# Fitting a Nanobody to a Bacterial S4 Domain Protein

A surface that mixes hydrophobic and charged side chains poses a chemical problem: a binder must cover the nonpolar groups without stripping water from a charge and leaving it unpaired. The target here, a bacterial RNA-binding S4 domain-containing protein, presented such a surface, with phenylalanine and leucine set among charged residues on a helix beside largely polar loops.

Target sequence: MEIKIKGDYITLSQILKLSGAASTGGEAKFMILDGRVRVNGRIVNQRNMKIFSGDIVEVDDGVRIKAL

Starting nanobody: EVQLVESGGGLVQPGGSLRLSCAASGRTDNILLMAWYRQAPGKGRELVAGIVSDGSLQYADSVKGRFTISRDNAKNTLYLQMNSLRPEDTAVYYCVATPLVYDPRAPNGYELVRYWGQGTLVTVSS

Backbone model:
Amino acid sequence: MEIKIKGDYITLSQILKLSGAASTGGEAKFMILDGRVRVNGRIVNQRNMKIFSGDIVEVDDGVRIKAL
Amino acid sequence: EVQLVESGGGLVQPGGSLRLSCAASGRTDNILLMAWYRQAPGKGRELVAGIVSDGSLQYADSVKGRFTISRDNAKNTLYLQMNSLRPEDTAVYYCVATPLVYDPRAPNGYELVRYWGQGTLVTVSS
């Protein structure tokens, strides 16, 4: 899945919601803290982490999001 | 270095109740989240319910209104009260704990590590 971002960046929580991987901010928070989210291959714990064009966000083994 | 021991599984009739317990021991001081996952025969593991250290809760849609997650912080014990059980609830139930662990290679000096228990079997059948 590819998502075109507007502006310089989108937060991790926002891209998870925009992609449909999370339905709400609360679900995105839980997903991140449950250790299910990778950014550029590394598990991350920050909901407000900046995601730039070219970054890869993955949820478990199923959802892969490339920021454009 | 977190050990998780589940208990309380067993055989129950449809409509019955069980209470699962998960005792956490070891380095439990930075656990950000605890959760119950389950794995039915021939299926992958799925989230059942979780509780974040700030008290916020998550439930799978299939269990909302029937299951209640809770945690006793003094005992480092996670509970799952399972009511109105159905045959499709049959699974091995796993406890998960997600501490924040120091790692100098991580961007902010910490990473999330998931620890799993060995599981407890719940069978719902007539």
């Amino acid at each position: 899945m590819e998502i075109k971002i507007k502006g310089d960046y989108i937060t991790l929580s926002q891209i998870l919601k925009l992609s449909g991987a999370a339905s709400t901010g609360g679900e995105a928070k839980f997903m991140i803290l449950d250790g299910r989210v990778r950014v550029n291959g590394r598990i991350v714990n920050q909901r407000n982490m900046k995601i730039f064009s070219g970054d890869i966000v993955e949820v478990d083994d199923g959802v892969r999001i490339k920021a454009l | 270095e977190v050990q998780l021991v589940e208990s309380g599984g067993g055989l129950v009739q449809p409509g019955g109740s069980l209470r699962l317990s998960c005792a956490a021991s070891g380095r439990t001081d930075n656990i950000l989240l605890m959760a119950w996952y389950r794995q039915a025969p021939g299926k992958g593991r799925e989230l059942v319910a979780g509780i974040v250290s700030d008290g916020s809760l998550q439930y799978a849609d299939s269990v909302k209104g029937r299951f209640t997650i809770s945690r006793d912080n003094a005992k480092n014990t996670l509970y799952l009260q399972m009511n109105s059980l159905r045959p499709e609830d049959t699974a091995v139930y796993y406890c998960v704990a997600t501490p924040l662990v120091y790692d100098p290679r991580a961007p902010n000096g910490y990473e999330l590590v998931r620890y799993w228990g060995q599981g407890t079997l719940v069978t719902v059948s007539s």

All structures and binding changes described here were predicted by computation, and none was observed experimentally. Numbering is sequential along each chain, and residues belong to the binder unless identified as the target's. Each step edited the working design, the best variant up to that point.

## Step 1. D54Q

As a result of D54Q, much of the predicted affinity was lost. Asp54 in CDR2 had formed a salt bridge with target Lys29. Glutamine is polar but uncharged, so the missing ion pair was a likely cause, although the variant could not be placed reliably on the target.

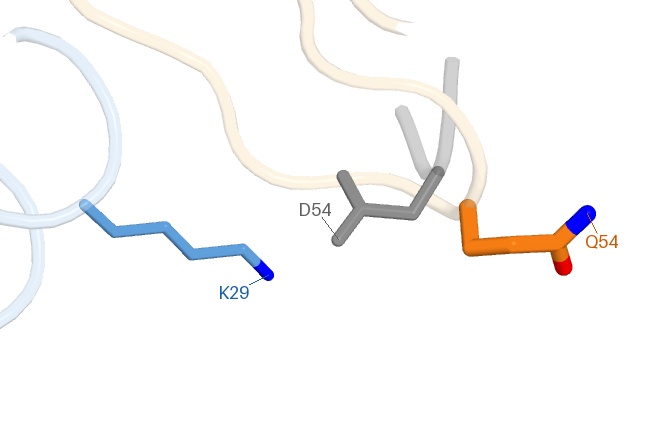
D54Q beside target Lys29, with the old side chain in gray, the new one in orange and the target in blue. These views use one predicted model apiece and draw its polar contacts as dashes; a bond that most other predictions lack is treated as absent in the text.

## Step 2. D54K, P107A and N108P

The D54K, P107A, N108P mutant was predicted to bind far less avidly than the working design. The charge facing target Lys29 was reversed, while CDR3 gave up the proline resting on target Arg42 and the asparagine hydrogen-bonded to target Asn45. No dependable complex emerged, and any of these edits could have contributed.

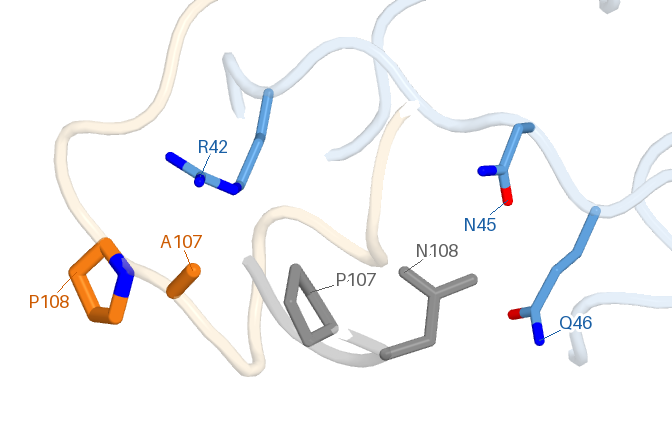
N108P and P107A, laid onto the earlier pose, near target Arg42, Asn45 and Gln46.

## Step 3. V52F, T98F and L100Q

The binder bearing V52F, T98F and L100Q was expected to stick far worse than the working design. Val52, Thr98 and Leu100 had lain against target Phe30, Asp34 and Asn45, respectively. The new rings may have crowded the helix, but the geometry was uncertain and their effects could not be separated from that of L100Q.

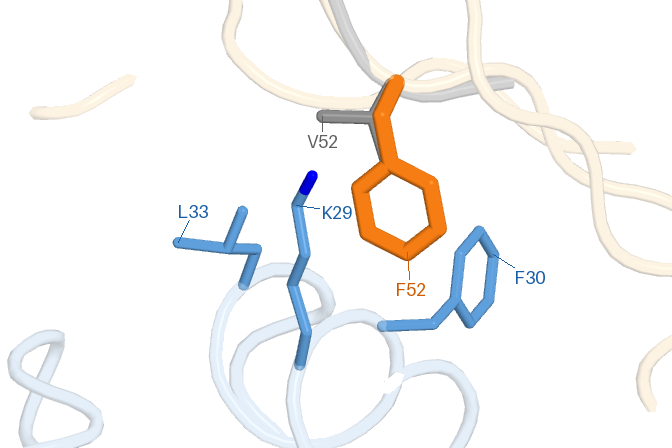
V52F, superimposed on the earlier pose, with target Lys29, Phe30 and Leu33.

## Step 4. R114L

With R114L, computed affinity fell steeply. Arg114 in CDR3 had rested against target Asp34, pairing with its carboxylate and hydrogen-bonding to its backbone. Leucine can make neither polar interaction, which probably explained why no convincing binding mode was found.

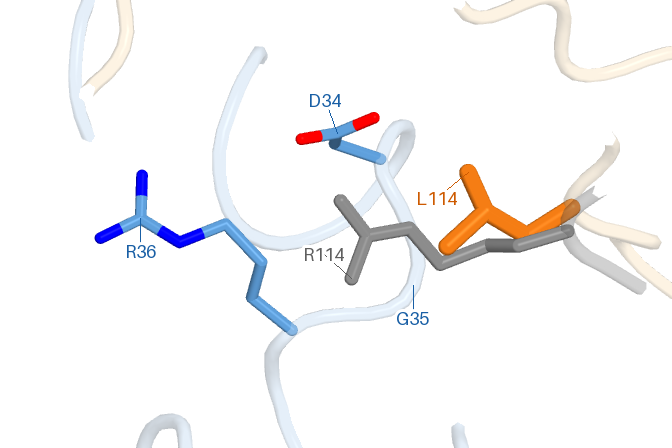
R114L near target Asp34, Gly35 and Arg36.

## Step 5. Q58M, P107Q and L112Y

The Q58M, P107Q, L112Y mutant was predicted to bind less avidly than the working design. Gln58 had contacted target Glu27 and Phe30, and Pro107 target Arg42, while Leu112 had nestled among target Leu33, Gly35, Ile43 and Asn45. Tyrosine may have been too large for that niche, but combined edits and an uncertain structure left the cause open.

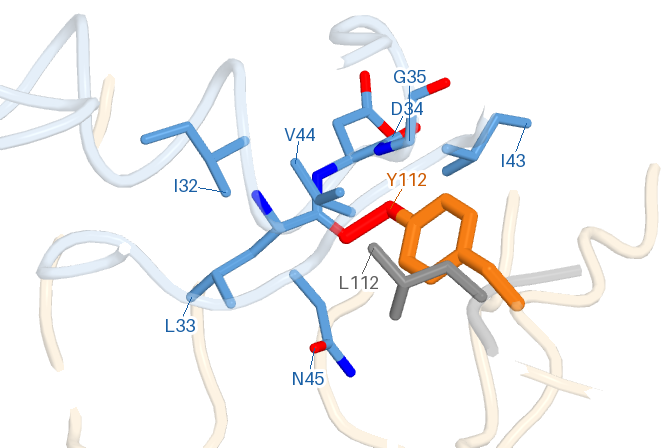
L112Y among target residues including Leu33, Gly35, Ile43 and Asn45.

## Step 6. R114N

The binder bearing R114N stuck far worse than the working design in the prediction, and its placement was unreliable. Asparagine can donate hydrogen bonds, but lacks the reach and charge that arginine brought to target Asp34. Together with step 4, this suggested that neither hydrophobic bulk nor polarity alone sufficed.

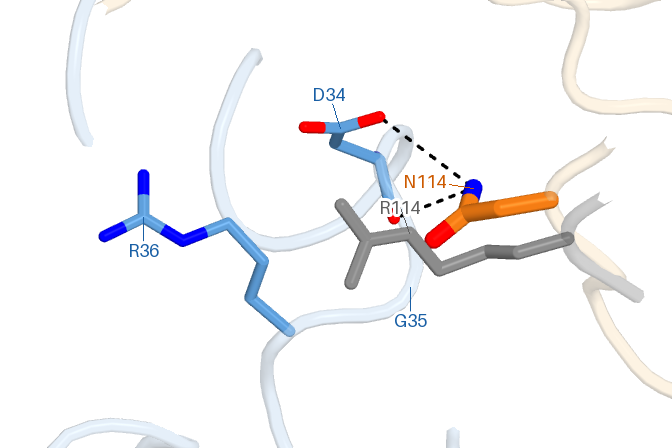
R114N near target Asp34, Gly35 and Arg36.

## Step 7. L33V

As a result of L33V, predicted affinity was gained. Valine at this CDR1 position kept leucine's contacts with target Phe30, Leu33 and Asp34, and the binder's Thr98 acquired a hydrogen bond to target Asp34. The shorter side chain may have let the helix settle more closely. This variant replaced the starting sequence as the working design.

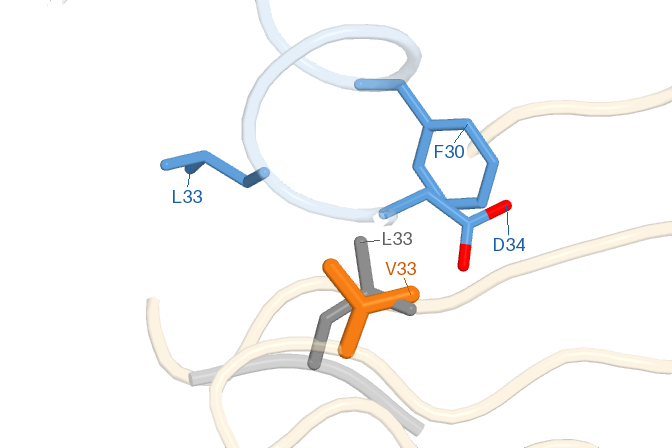
L33V against target Phe30, Leu33 and Asp34.

## Step 8. A35F

The A35F mutant was expected to bind far less avidly than the working design. Ala35 in CDR1 had only grazed target Phe30. The space around its methyl group was probably too small for a phenyl ring, though no trustworthy structure was available to confirm a clash.

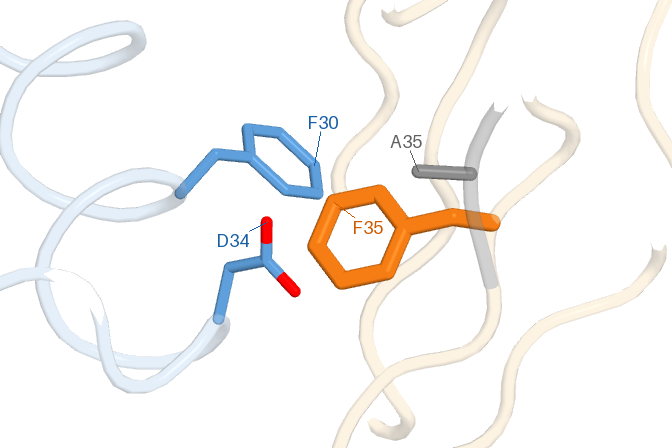
A35F near target Phe30 and Asp34.

## Step 9. I51V

The binder bearing I51V was predicted to stick about as well as the working design. Either side chain at this CDR2 position made only marginal contact with target Phe30, so removing a carbon apparently mattered little. Ile51 was retained.

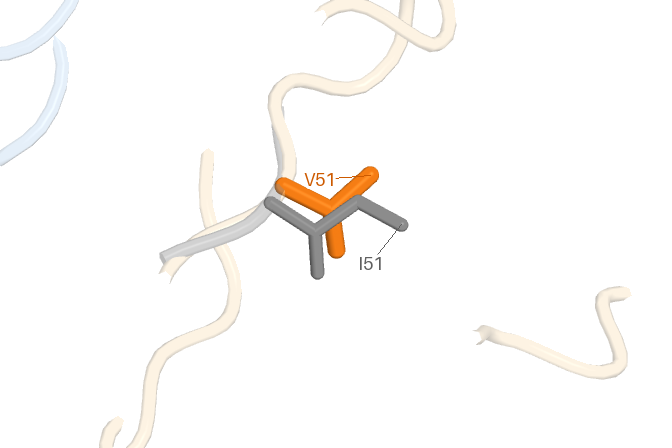
I51V, with no target residue close enough to be drawn.

## Step 10. V33Y, Q58Y and R114Y

Together, V33Y, Q58Y and R114Y caused a large loss of modelled affinity. Tyrosines replaced Val33 and Gln58, both neighbors of target Phe30, and the arginine paired with target Asp34. The complex was poorly defined. Losing Arg114 had been costly before, but crowding by the other rings could also have contributed.

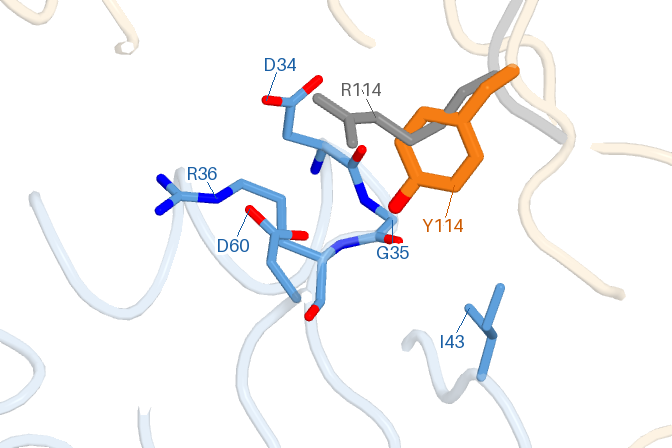
R114Y, laid onto the earlier pose, with target Asp34, Gly35, Arg36, Ile43 and Asp60.

## Step 11. D54K, S56E and T98H

The D54K, S56E, T98H mutant was computed to bind far less avidly than the working design. Asp54 had paired with target Lys29, Ser56 had brushed that same lysine, and Thr98 had hydrogen-bonded to target Asp34. No clear arrangement resulted. Charge repulsion and histidine's bulk were both plausible causes, and the added glutamate did not rescue the combination.

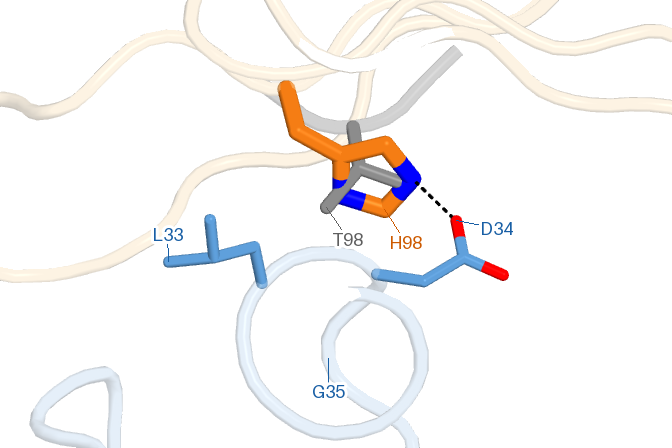
T98H beside target Leu33, Asp34 and Gly35.

## Step 12. V33H, D54Y and Q58N

The binder bearing V33H, D54Y and Q58N was expected to stick far worse than the working design. A polar ring replaced the valine against the target helix, target Lys29 lost its acidic partner, and the amide reaching target Glu27 and Phe30 was shortened. The structure was unresolved, and no single edit could be blamed.

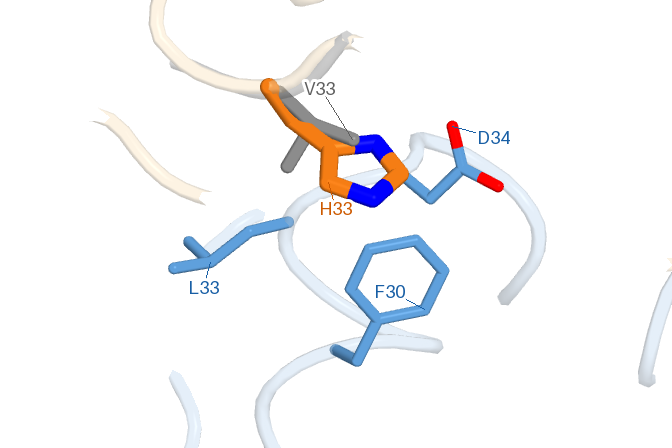
V33H, superimposed on the earlier pose, with target Phe30, Leu33 and Asp34.

## Step 13. L32V, V52I and S56K

With L32V, V52I and S56K, predicted affinity rose. Val32 in CDR1 sat against target Leu33, which Leu32 had scarcely reached. Ile52 kept valine's contact with target Phe30 and extended to target Lys29 and Leu33. Lys56, like serine, only skimmed target Lys29. Fuller nonpolar packing on the helix seemed to outweigh a lost contact between Leu112 and target Ile43, and all three edits were carried forward.

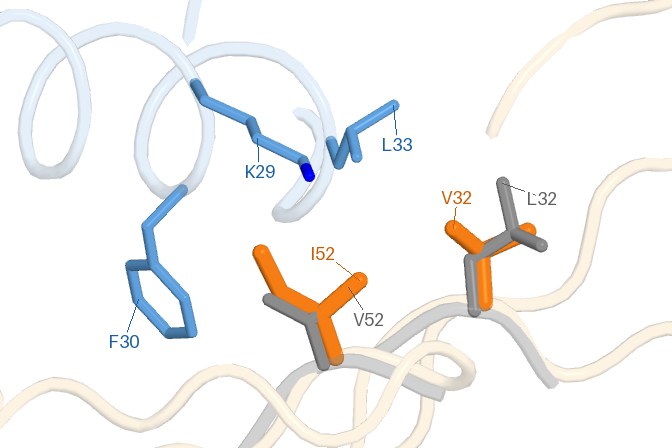
V52I and L32V against target Lys29, Phe30 and Leu33.

## Step 14. L100Y

The L100Y mutant was predicted to bind less avidly than the working design. Both leucine and tyrosine at this CDR3 position lay against target Asn45, so the contacts did not explain the decline. Leu100 stayed.

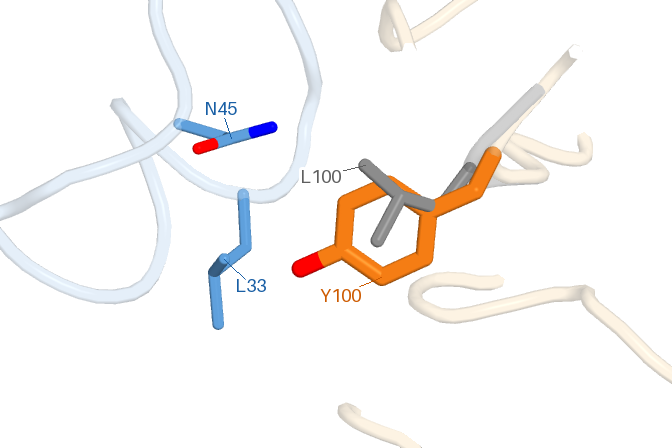
L100Y near target Leu33 and Asn45.

## Step 15. Q58E, A106G and Y110N

The binder bearing Q58E, A106G and Y110N was modelled as sticking far worse than the working design. Gln58 had rested on target Glu27 and Phe30, whereas Ala106 and Tyr110 had made only glancing contact with target Arg42 and Asn45, respectively. Repulsion between Glu58 and target Glu27 was plausible, but that edit was not isolated and the variant's placement was doubtful.

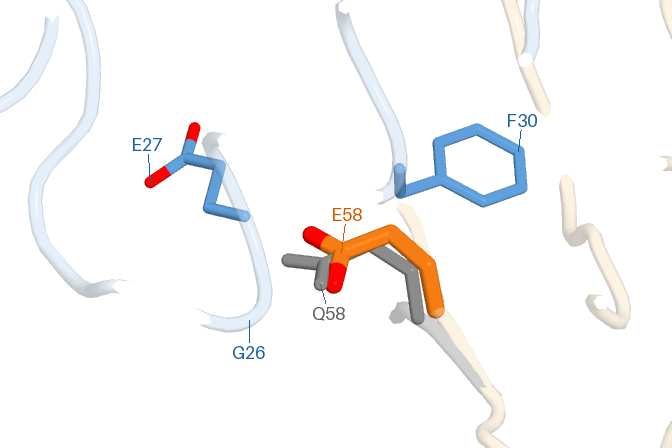
Q58E beside target Gly26, Glu27 and Phe30.

## Step 16. K56S

As a result of K56S, predicted affinity was essentially neither gained nor lost. Both residues remained at the fringe of target Lys29, suggesting that the gain in step 13 came from L32V, V52I or both. The working design kept Lys56.

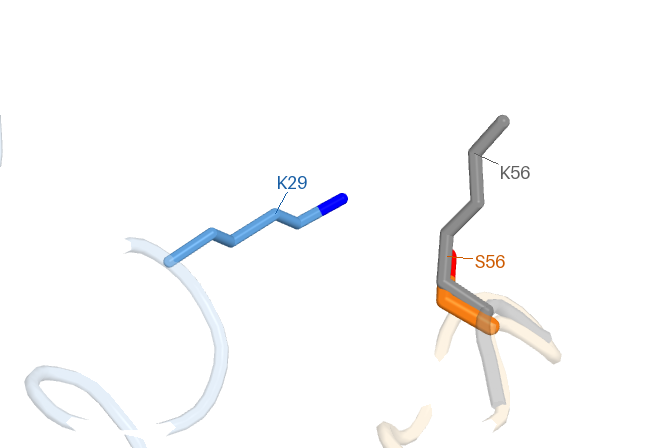
K56S near target Lys29.

## Step 17. E111T

The E111T mutant was expected to bind more avidly than the working design. Glu111 in CDR3 had formed a salt bridge with target Arg42, whereas threonine merely grazed target Ile43. However, Asn108 recovered its hydrogen bond to target Asn45, and Leu112 its contact with target Ile43. A better-seated loop may have been worth more than the ion pair, since charges pay a price for leaving water. The edit was kept.

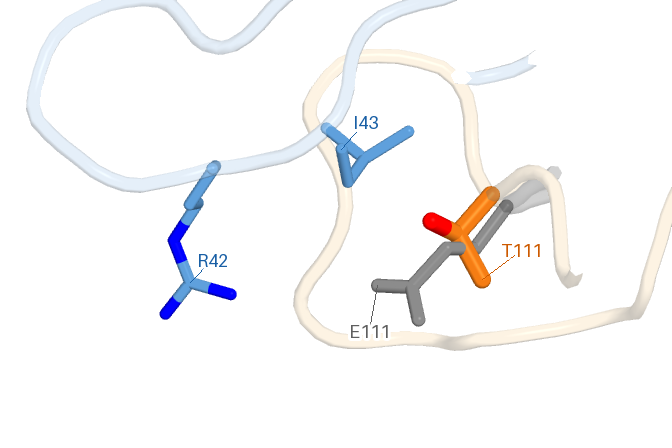
E111T near target Arg42 and Ile43.

## Step 18. V33W, I52F and Q58K

With V33W, I52F and Q58K, computed affinity dropped sharply. All three original side chains had contacted target Phe30. The large rings may have overfilled this region, outweighing any attraction between Lys58 and target Glu27, but there was no reliable complex against which to check this.

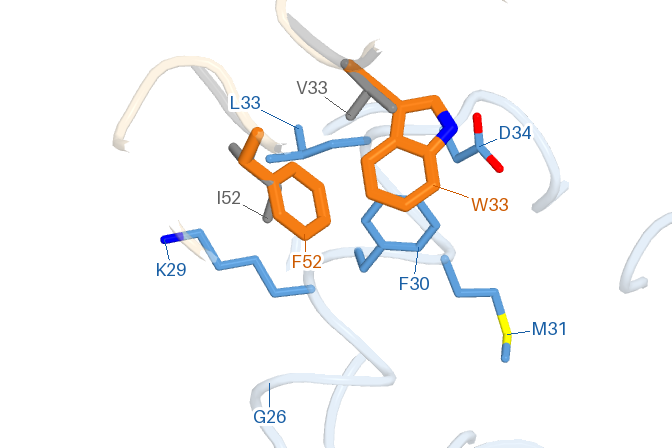
I52F and V33W, laid onto the earlier pose, with target residues including Lys29, Phe30, Leu33 and Asp34.

## Step 19. D54M

The binder bearing D54M was predicted to stick far worse than the working design. The salt bridge with target Lys29 vanished, and methionine found no lasting contact in its place. As with glutamine in step 1, the result pointed to a need for negative charge here.

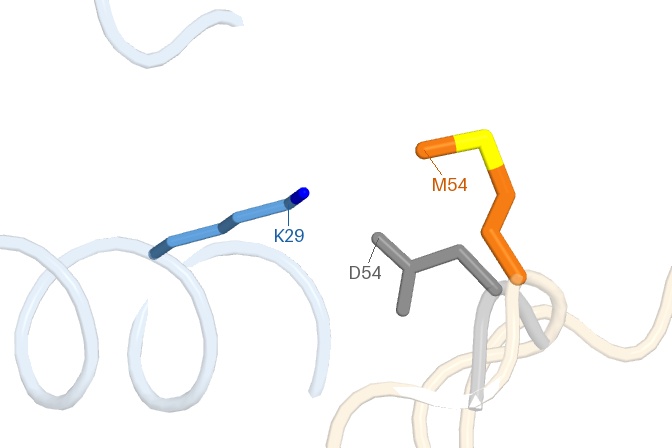
D54M near target Lys29.

## The resulting design

The best design came from step 17. It carried L32V, L33V, V52I, S56K and E111T, and was predicted to bind far better than the start, through a confidently modelled interface.

Final sequence: EVQLVESGGGLVQPGGSLRLSCAASGRTDNIVVMAWYRQAPGKGRELVAGIISDGKLQYADSVKGRFTISRDNAKNTLYLQMNSLRPEDTAVYYCVATPLVYDPRAPNGYTLVRYWGQGTLVTVSS

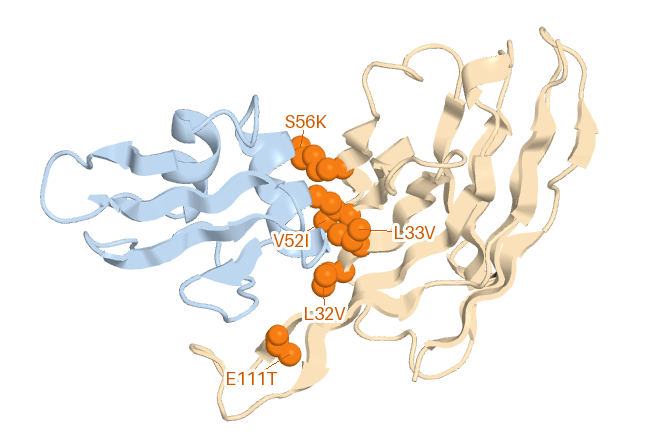
The final complex, with the target in pale blue, the binder in pale orange and side chains differing from the start as orange spheres.

## What this target wants from a binder

Around target Phe30 and Leu33, the predictions favored compact aliphatic side chains: Val33, the pair Val32 and Ile52, and a small Ala35, with framework Leu47 and neutral Gln58 completing the packing. They also favored complementary charges on either side, with Asp54 meeting target Lys29 and Arg114 meeting target Asp34 and Asp60. Target Asp34 further received a hydrogen bond from framework Tyr37 and packing from Thr98. Along the target's loops, the preferred design gathered Leu100, Asn108 and Leu112 around target Asn45, with threonine rather than glutamate at position 111.

The predictions argued against removing the charge at binder position 54 or 114, and against aromatic rings at 35 or 100. Rings at 33, 52, 98 or 112 and replacements for Gln58 also fared poorly, although only in combination with other edits.